The target is KdsC, a 3-deoxy-D-manno-octulosonate 8-phosphate phosphatase from unclassified Elusimicrobiota.

Target sequence: MKKTIISKAKKVRLIATDVDGVLTDGSIIIRESGEEVKTWNVKDGLGLYLAKRSGDGIKFAWITGRKSRQVKERAKDMGIDILVQDCMKKRDAMETIIKKLKITPEEVIYIGDDLVDIPVFRYVGLSACPKDAPMEVKREATFIASCEGGKGILREVVELVLKSRGLWEKATRGYI

The site centres on a target strand, Ile82 to Gln85. One nearby helix carries Asp92, Thr96, Lys99 and Lys100, and another carries Lys72 and Lys76. The binder is a 63-residue minibinder with three strands and a helix.

Starting sequence: MKKKSKYLVLEGRDKDGRLNIQIFGLIKNEEDRKKAIEEWEEFAKENDIKDRKMELIEVESDD

Folding the sequences together gives this model.
């Protein structure tokens, strides 16, 4: 991991992420009733829990272009601080979050998987994308995650931030 | 050309004291605003969200 990435990760006060194709594998499952169903990876849930145990005060935000009851319910279950739904202008949503939290773009890492995320990558201090993201997205991200979308990317980013700040041992005490 | 976009920010605390913020945008008219507030109020009642606050935040975006 490059020293520049570690140095920037130390400044992170907000971990923000797209939902579909990042927290999920991007599949659209439609029930006979017409209801959409999403599948989630449990590794991201434990990642969030470890971040809270660290006592670091890192905030979490989810930004999605879709309105989804499943996303709202999952965000509540995980204790996500900020949820932005039905927003196609993600860079504007990010600026809104930054203004609300009174932080700077340099204090944000953003995880995205597709072309609509690139304006956010260019706005924030750090960005990441899944291993299976399109080449145009990979070129713009600060780093490429080791896993594909839906396979624990949020967990991977949390680990980066906590390790960069020397909080990994505290967060994992009692497990390892 | 840059223009201003409006986002409605709705905040409260859950039963554990944890921050809960929902952001609705783009707010283009009063109907968008009313729908966002109704959705938030339903969620807030179901989840016993306390200390509720609302604000409108403007951001500049490229057209």
């Amino acid at each position: 991991m490059k020293k520049t990435i570690i140095s920037k990760a130390k400044k992170v006060r907000l971990i923000a992420t797209d939902v579909d194709g990042v927290l999920t594998d991007g599949s659209i499952i439609i029930r006979e009733s017409g209801e959409e169903v999403k599948t989630w990876n449990v590794k991201d849930g434990l990642g969030l829990y470890l971040a809270k145990r660290s006592g670091d005060g890192i905030k979490f935000a989810w930004i999605t272009g879709r309105k989804s009851r499943q996303v709202k319910e999952r965000a509540k279950d995980m204790g996500i601080d900020i949820l932005v739904q039905d927003c196609m202008k993600k860079r504007d949503a990010m600026e809104t979050i930054i203004k609300k939290l009174k932080i700077t773009p340099e204090e944000v890492i953003y995880i995205g998987d597709d072309l609509v995320d690139i304006p956010v990558f260019r706005y924030v201090g750090l960005s990441a994308c899944p291993k299976d993201a399109p080449m145009e997205v990979k070129r713009e991200a600060t780093f490429i995650a080791s896993c594909e979308g839906g396979k624990g990317i949020l967990r991977e980013v949390v680990e980066l931030v906590l390790k960069s700040r020397g909080l990994w041992e505290k967060a994992t005490r009692g497990y390892i | 050309m840059k223009k201003k976009s409006k986002y409605l920010v709705l905040e409260g605390r859950d039963k554990d004291g944890r921050l809960n913020i929902q952001i609705f945008g783009l707010i283009k008219n009063e109907e968008d605003r009313k729908k966002a507030i109704e959705e938030w109020e339903e969620f807030a009642k179901e989840n016993d969200i306390k200390d509720r606050k609302m604000e409108l935040i403007e951001v500049e975006s490229d057209d």

Nothing here was measured: all structures and effects on binding are computed. Each variant is compared with the parent sequence, the best design up to that point.

## Variant 1: F43V, S61E

The binder's helical Phe43 rests against target Lys72 and Lys76, and its loop residue Ser61 hydrogen-bonds to target Asp92. What do F43V and S61E do together?

The variant ranks far worse, with no reliable pose. Valine may cover the lysines poorly and glutamate may repel Asp92, but their effects cannot be separated.

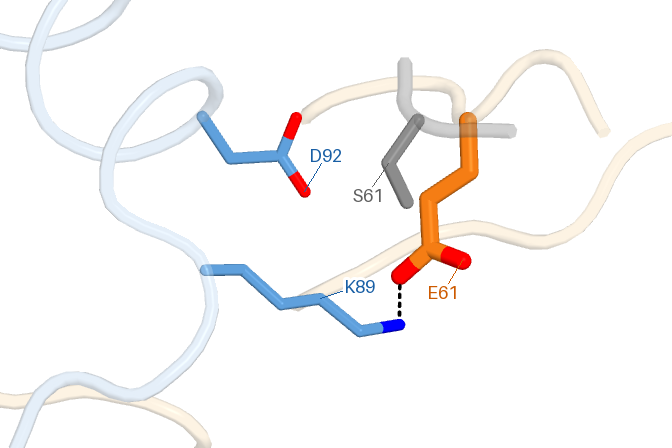
S61E near target Lys89 and Asp92, with the old side chain gray, the new one orange and target residues blue. Here and below, any dashes link polar atoms that lie close in one sampled model; only those that persist from model to model count as bonds in the text.

## Variant 2: F43W

How does F43W fare, putting a larger ring against the same target lysines?

The predicted effect is strongly positive, and the edit is kept. Trp43 still contacts Lys72 and Lys76, while binder Tyr7 gains a hydrogen bond to target Asp92. The broader ring probably covers the lysines' hydrocarbon stems better.

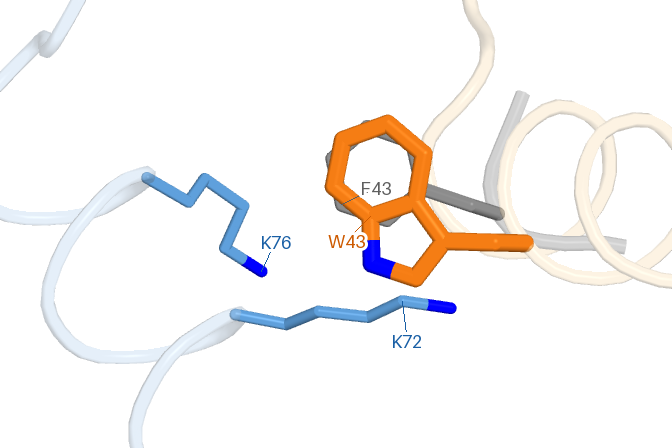
F43W beside target Lys72 and Lys76.

## Variant 3: K34E

Lys34, on the binder helix, has no lasting target contact. Does reversing its charge with K34E matter?

It ranks worse. Glu34 has no steady partner either, so the contacts do not explain the result.

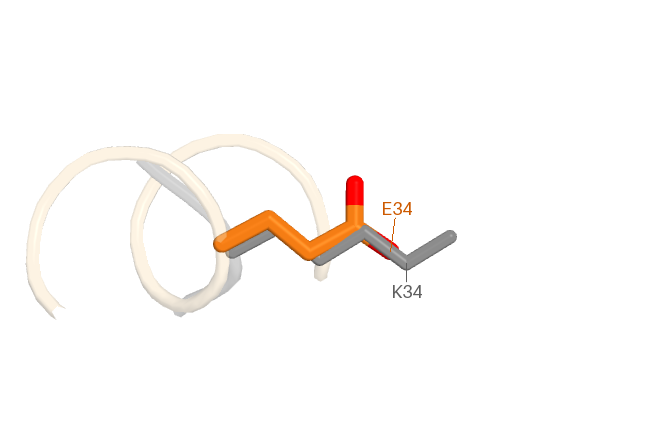
K34E, with no target residue near enough to draw.

## Variant 4: I23F, S61N

Ile23, on the binder's second strand, nestles among target Ile82, Val84, Thr96 and Ile97 and pairs its backbone with Leu83. Binder Ser61 bonds to target Asp92. What follows from I23F and S61N?

The predicted effect is strongly negative, and the binder cannot be placed with confidence. Phenylalanine may fit the hydrophobic patch poorly, though Asn61 could also contribute.

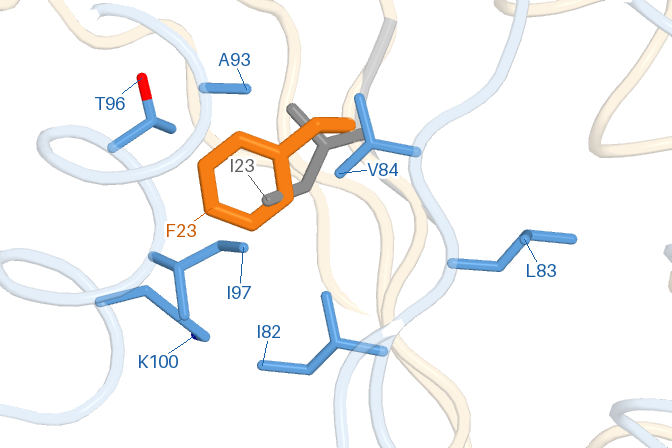
I23F overlaid on the parent pose, near target Ile82, Val84, Thr96 and Ile97.

## Variant 5: L19W, I23T, W43L, S61L

Binder Leu19, on the second strand, grazes target Lys59, Ile80 and Asp81. Ile23 occupies the hydrophobic patch, Trp43 covers the lysines and Ser61 bonds to Asp92. How do L19W, I23T, W43L and S61L combine?

They rank far worse and yield no dependable pose. Shrinking the side chains at 23 and 43 plausibly costs packing, but no edit is isolated.

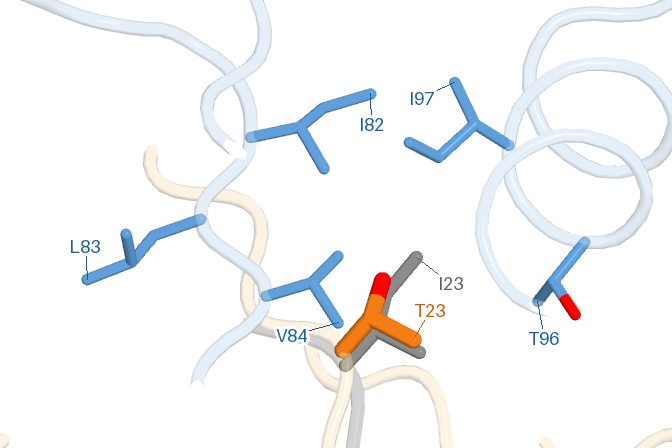
I23T overlaid on the parent pose, near target Ile82, Val84, Thr96 and Ile97.

## Variant 6: L19F, I23R, E55N, E60N

On the binder's third strand, Glu55 forms a salt bridge with target Lys100, and Glu60 skims Arg91, Asp92 and Glu95. What if L19F, I23R, E55N and E60N change these along with peripheral Leu19 and closely packed Ile23?

The predicted effect is strongly negative, and the pose is uncertain. Burying arginine's charge in the hydrophobic patch is one likely cost.

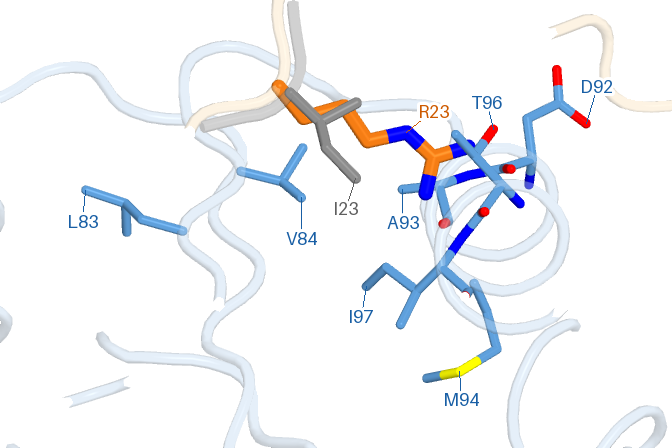
I23R overlaid on the parent pose, near target Val84, Ala93, Thr96 and Ile97.

## Variant 7: Q22R, V59I

The binder's second-strand Gln22 brushes target Lys72 and Leu83, while its third-strand Val59 lies against Asp92, Glu95 and Thr96. Where do Q22R and V59I rank?

Far worse than the parent sequence, with no trustworthy placement. Arginine could repel Lys72, or isoleucine could crowd the target helix.

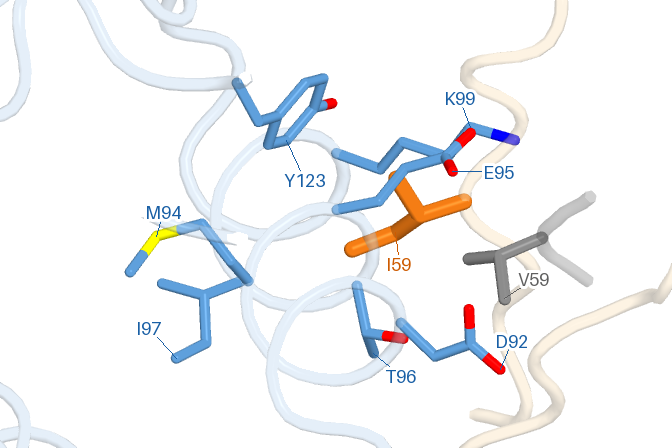
V59I overlaid on the parent pose, near target Asp92, Glu95, Thr96 and Lys99.

## Variant 8: L19H, E39D

Glu39, on the binder helix, makes salt bridges with target Lys67 and Lys72, while Leu19 sits at the rim. What comes of L19H and E39D?

The variant ranks far worse. Asp39 reaches only Lys67, and His19 hardly meets target Asp81. The shorter acid may be responsible, though histidine is not ruled out.

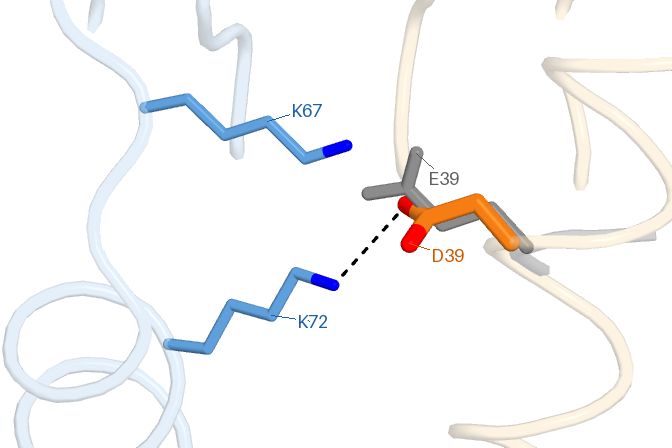
E39D beside target Lys67 and Lys72.

## Variant 9: Q22M, E46V, I57T, E58Q

The binder's third-strand Ile57 contacts target Thr96, Lys99 and Lys100, and the backbone of Glu58 bonds to Lys99. Its helical Glu46 pairs with target Arg69, and Gln22 makes only light contact. What is the effect of Q22M, E46V, I57T and E58Q?

It is predicted to be strongly negative. Met22 settles against target Lys72 and Leu83, and Gln58 keeps the backbone bond. However, Thr57 retains only Thr96, and binder positions 46 and 55 lose their salt bridges. Reduced coverage of the target helix may outweigh the gains.

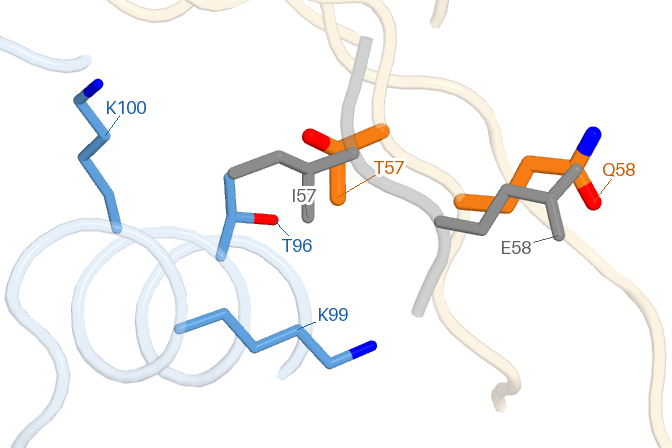
I57T and E58Q beside target Thr96, Lys99 and Lys100.

## Variant 10: E60P

Binder Glu60 only skirts target Arg91, Asp92 and Glu95. What does E60P change?

This variant ranks far worse. Pro60 also makes little contact, and binder Val59 picks up target Lys99, but Ser61 loses its bond to Asp92. Proline's restricted backbone may distort the end of the strand.

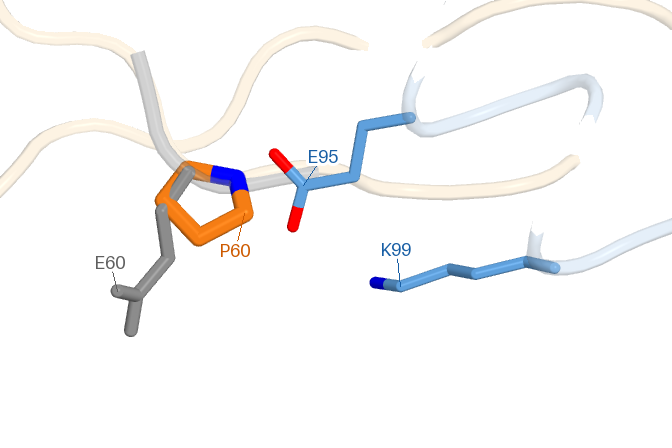
E60P near target Glu95 and Lys99.

## Variant 11: L19R, V59R

Binder Leu19 lies near target Asp81, and Val59 against Asp92, Glu95 and Thr96. How do arginines fare here, with L19R and V59R?

The predicted effect is strongly negative. Arg59 forms a salt bridge with Glu95 but leaves Asp92 and Thr96, and Arg19 approaches the like charge of target Lys100. Binder Tyr7, Ile21 and Ile23 each lose some packing, suggesting a shift that the new polar contacts do not offset.

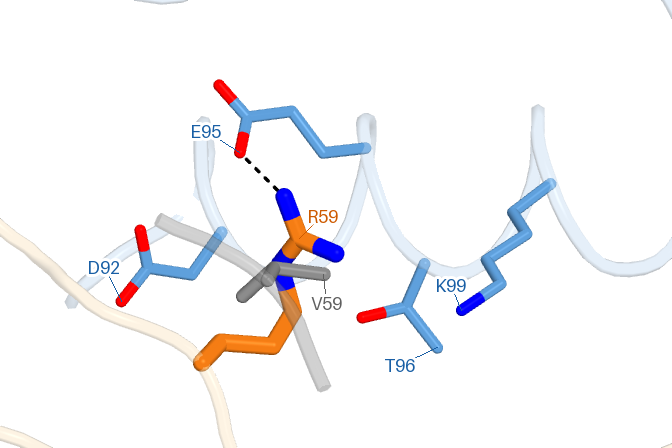
V59R beside target Asp92, Glu95, Thr96 and Lys99.

## Variant 12: I57V

Binder Ile57 spans target Thr96, Lys99 and Lys100. What happens when I57V trims one carbon?

It ranks far worse. Like threonine, valine touches only Thr96, so this position seems to need enough length to reach the lysines.

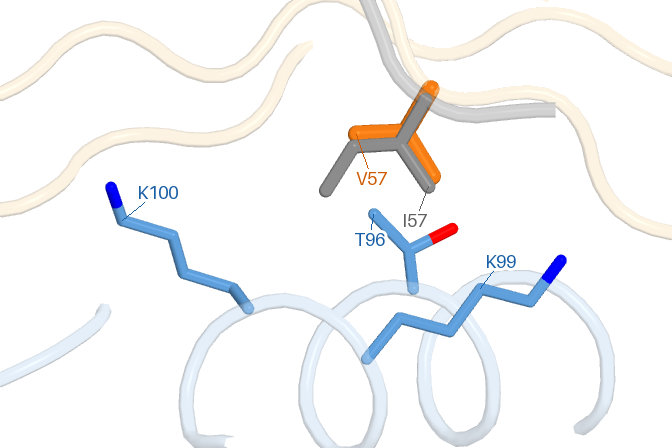
I57V beside target Thr96, Lys99 and Lys100.

## Variant 13: Y7F, R18K

The binder's first-strand Tyr7 bonds to target Asp92 and rests on it and Thr96. Its second-strand Arg18 has no consistent partner. What do Y7F and R18K bring?

The predicted effect is positive, and both edits carry forward. Phe7 packs against target Cys87, Asp92, Ala93 and Thr96. Lys18 bonds to the backbone of target Gly79 and pairs with Asp81. Binder Ser5 now bonds to Asp92, and Leu26 meets target Lys89. Either edit could account for the gain.

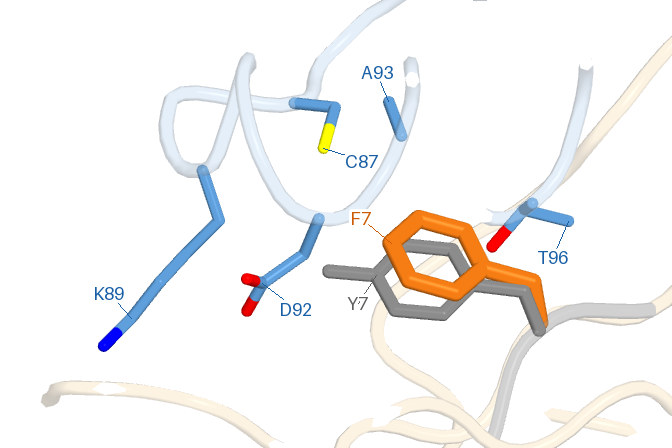
Y7F among target Cys87, Lys89, Asp92, Ala93 and Thr96.

## Variant 14: F7S, E11R, K18I, L19F

Binder Phe7 and Lys18 hold the contacts just described, first-strand Glu11 pairs with target Lys100, and Leu19 remains peripheral. How does a variant with F7S, E11R, K18I and L19F compare?

It ranks far worse, and no convincing pose emerges. Losing a ring and salt bridges while placing arginine near Lys100 offers several possible causes.

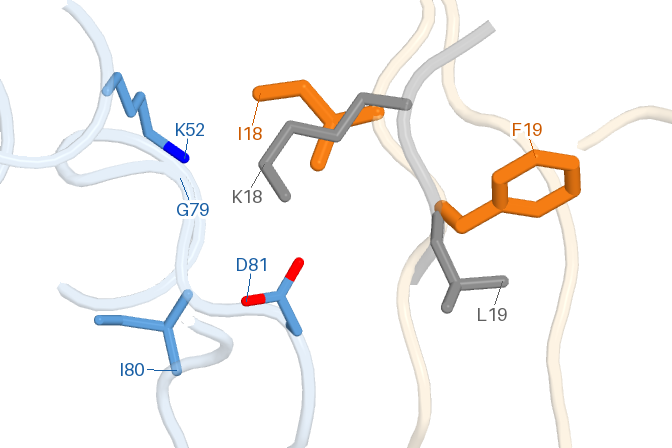
K18I and L19F overlaid on the parent pose, near target Lys52, Gly79, Ile80 and Asp81.

## Variant 15: Q22E, E46K, I57Y, D62S

Binder Gln22 brushes target Lys72 and Leu83, Glu46 pairs with Arg69, Ile57 spans Thr96, Lys99 and Lys100, and loop residue Asp62 grazes Arg91. What results from Q22E, E46K, I57Y and D62S?

The variant ranks better and becomes the parent sequence. Glu22 forms a salt bridge with Lys72, Tyr57 preserves isoleucine's contacts, and Ser62 hydrogen-bonds to target Asp92. These apparently outweigh losses that include the salt bridges at binder positions 46 and 55, though no single edit can be credited.

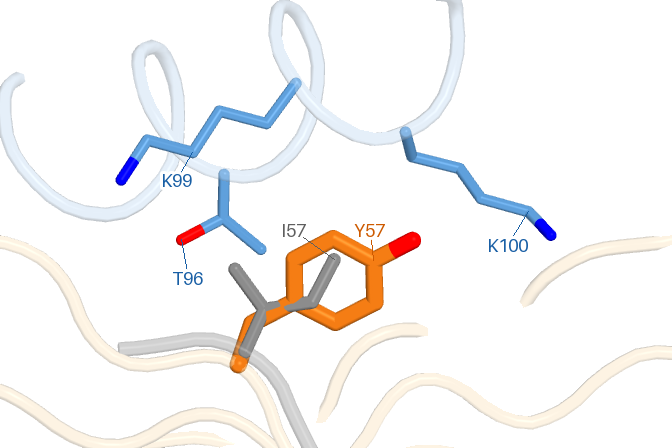
I57Y beside target Thr96, Lys99 and Lys100.

## Variant 16: E22Y, N47E, E58Q, E60Y

Binder Glu22 pairs with target Lys72, helical Asn47 rests on Lys76, and the backbones of Glu58 and Glu60 bond to Lys99 and Arg91, respectively. What do E22Y, N47E, E58Q and E60Y do?

Their predicted effect is strongly negative. Tyr22 trades the salt bridge for packing against target Leu83. Glu47 pairs with Lys76 but nears target Glu73, while Gln58 loses its bond and Tyr60 keeps its own. Lost polar contacts and charge repulsion may both contribute.

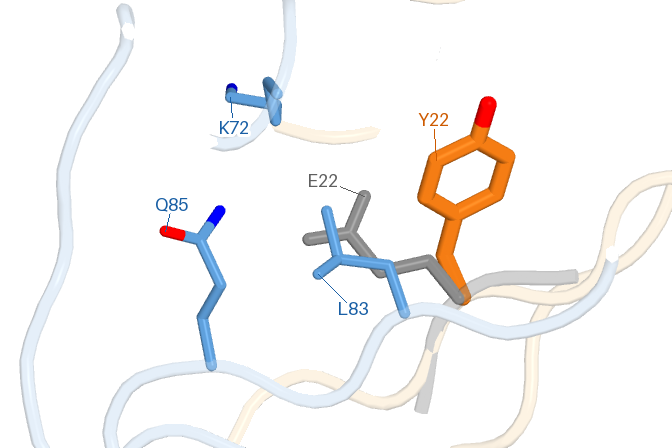
E22Y near target Lys72, Leu83 and Gln85.

## Variant 17: F7Y

Binder Phe7 sits among target Cys87, Asp92, Ala93 and Thr96. What does restoring the hydroxyl with F7Y do?

It ranks worse. Tyr7 bonds to Asp92 but leaves Cys87 and Ala93, and binder Ser5 and Leu26 lose their contacts. This lone edit suggests that the plain ring's fit is worth more than tyrosine's hydrogen bond.

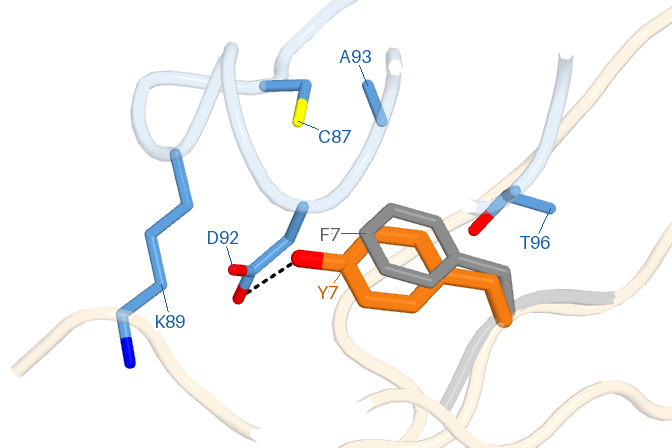
F7Y among target Cys87, Lys89, Asp92, Ala93 and Thr96.

## Variant 18: F7L, K18R, E39R, V59I

Binder Phe7 and Val59 lie against the target's Asp92 helix, Lys18 engages Gly79, Ile80 and Asp81, and Glu39 pairs with Lys67. How do F7L, K18R, E39R and V59I fare?

The predicted effect is strongly negative, leaving the pose unresolved. Arg39 could repel Lys67, and the other edits may disturb existing contacts.

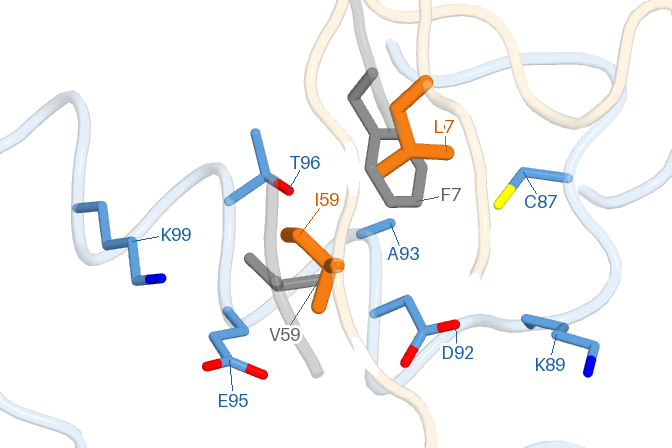
F7L and V59I near target Cys87, Asp92, Glu95, Thr96 and Lys99.

## Variant 19: F7H, E11Q, L19Y, S61G

Binder Phe7 packs beside target Cys87 and Ala93, Glu11 pairs with Lys100, and Leu19 and Ser61 make only glancing contact. Where do F7H, E11Q, L19Y and S61G leave the design?

It ranks far worse. His7 bonds to target Thr96 but leaves Cys87 and Ala93, and Gln11 keeps only a hydrogen bond to Lys100. Tyr19 and Gly61 stay marginal. Poorer packing and the missing salt bridge are plausible causes.

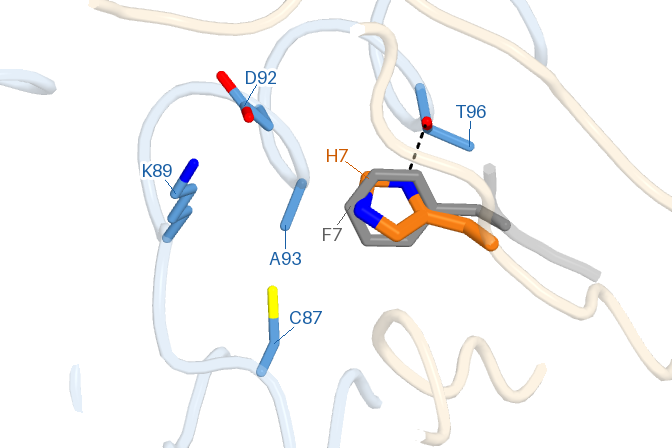
F7H among target Cys87, Lys89, Asp92, Ala93 and Thr96.

## What the target wants

The best design is variant 15, carrying Y7F, R18K, Q22E, F43W, E46K, I57Y and D62S. It ranks far better than the start, with a confidently predicted interface.

Final sequence: MKKKSKFLVLEGRDKDGKLNIEIFGLIKNEEDRKKAIEEWEEWAKKNDIKDRKMELYEVESSD

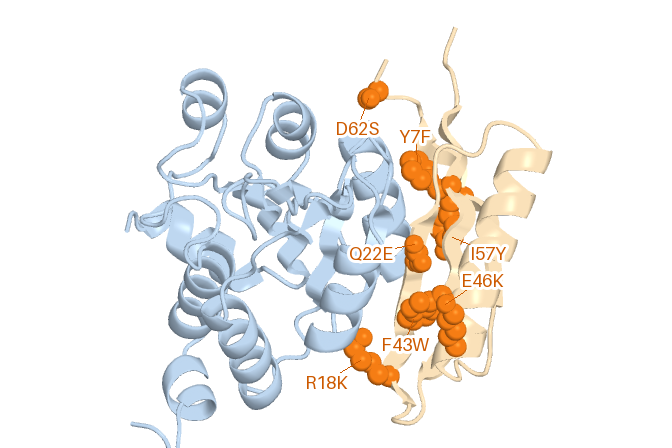
The final complex, with the target pale blue, the binder pale orange and side chains changed from the start as orange spheres.

The predictions favor a binder strand that pairs with target Asp81 and Leu83, with Ile21 and Ile23 supplying hydrophobic packing. Single edits support tryptophan at binder position 43 over target Lys72 and Lys76, phenylalanine at 7 against Cys87 and Ala93, and a side chain at 57 long enough to reach Lys99 and Lys100, such as isoleucine or tyrosine.

With less certainty, they favor binder glutamates at 11, 22 and 39 facing target Lys100, Lys72 and Lys67, respectively, and lysine at 18 facing Asp81. Compact Val59 lies against the target helix, and serines at 5 and 62 bond to target Asp92.

They disfavor shortening binder position 57, proline at 60 and, for unclear reasons, glutamate at 34. Replacing Ile23 or Val59, or putting arginine near the target's lysines, also accompanies much worse rankings, though always alongside other edits.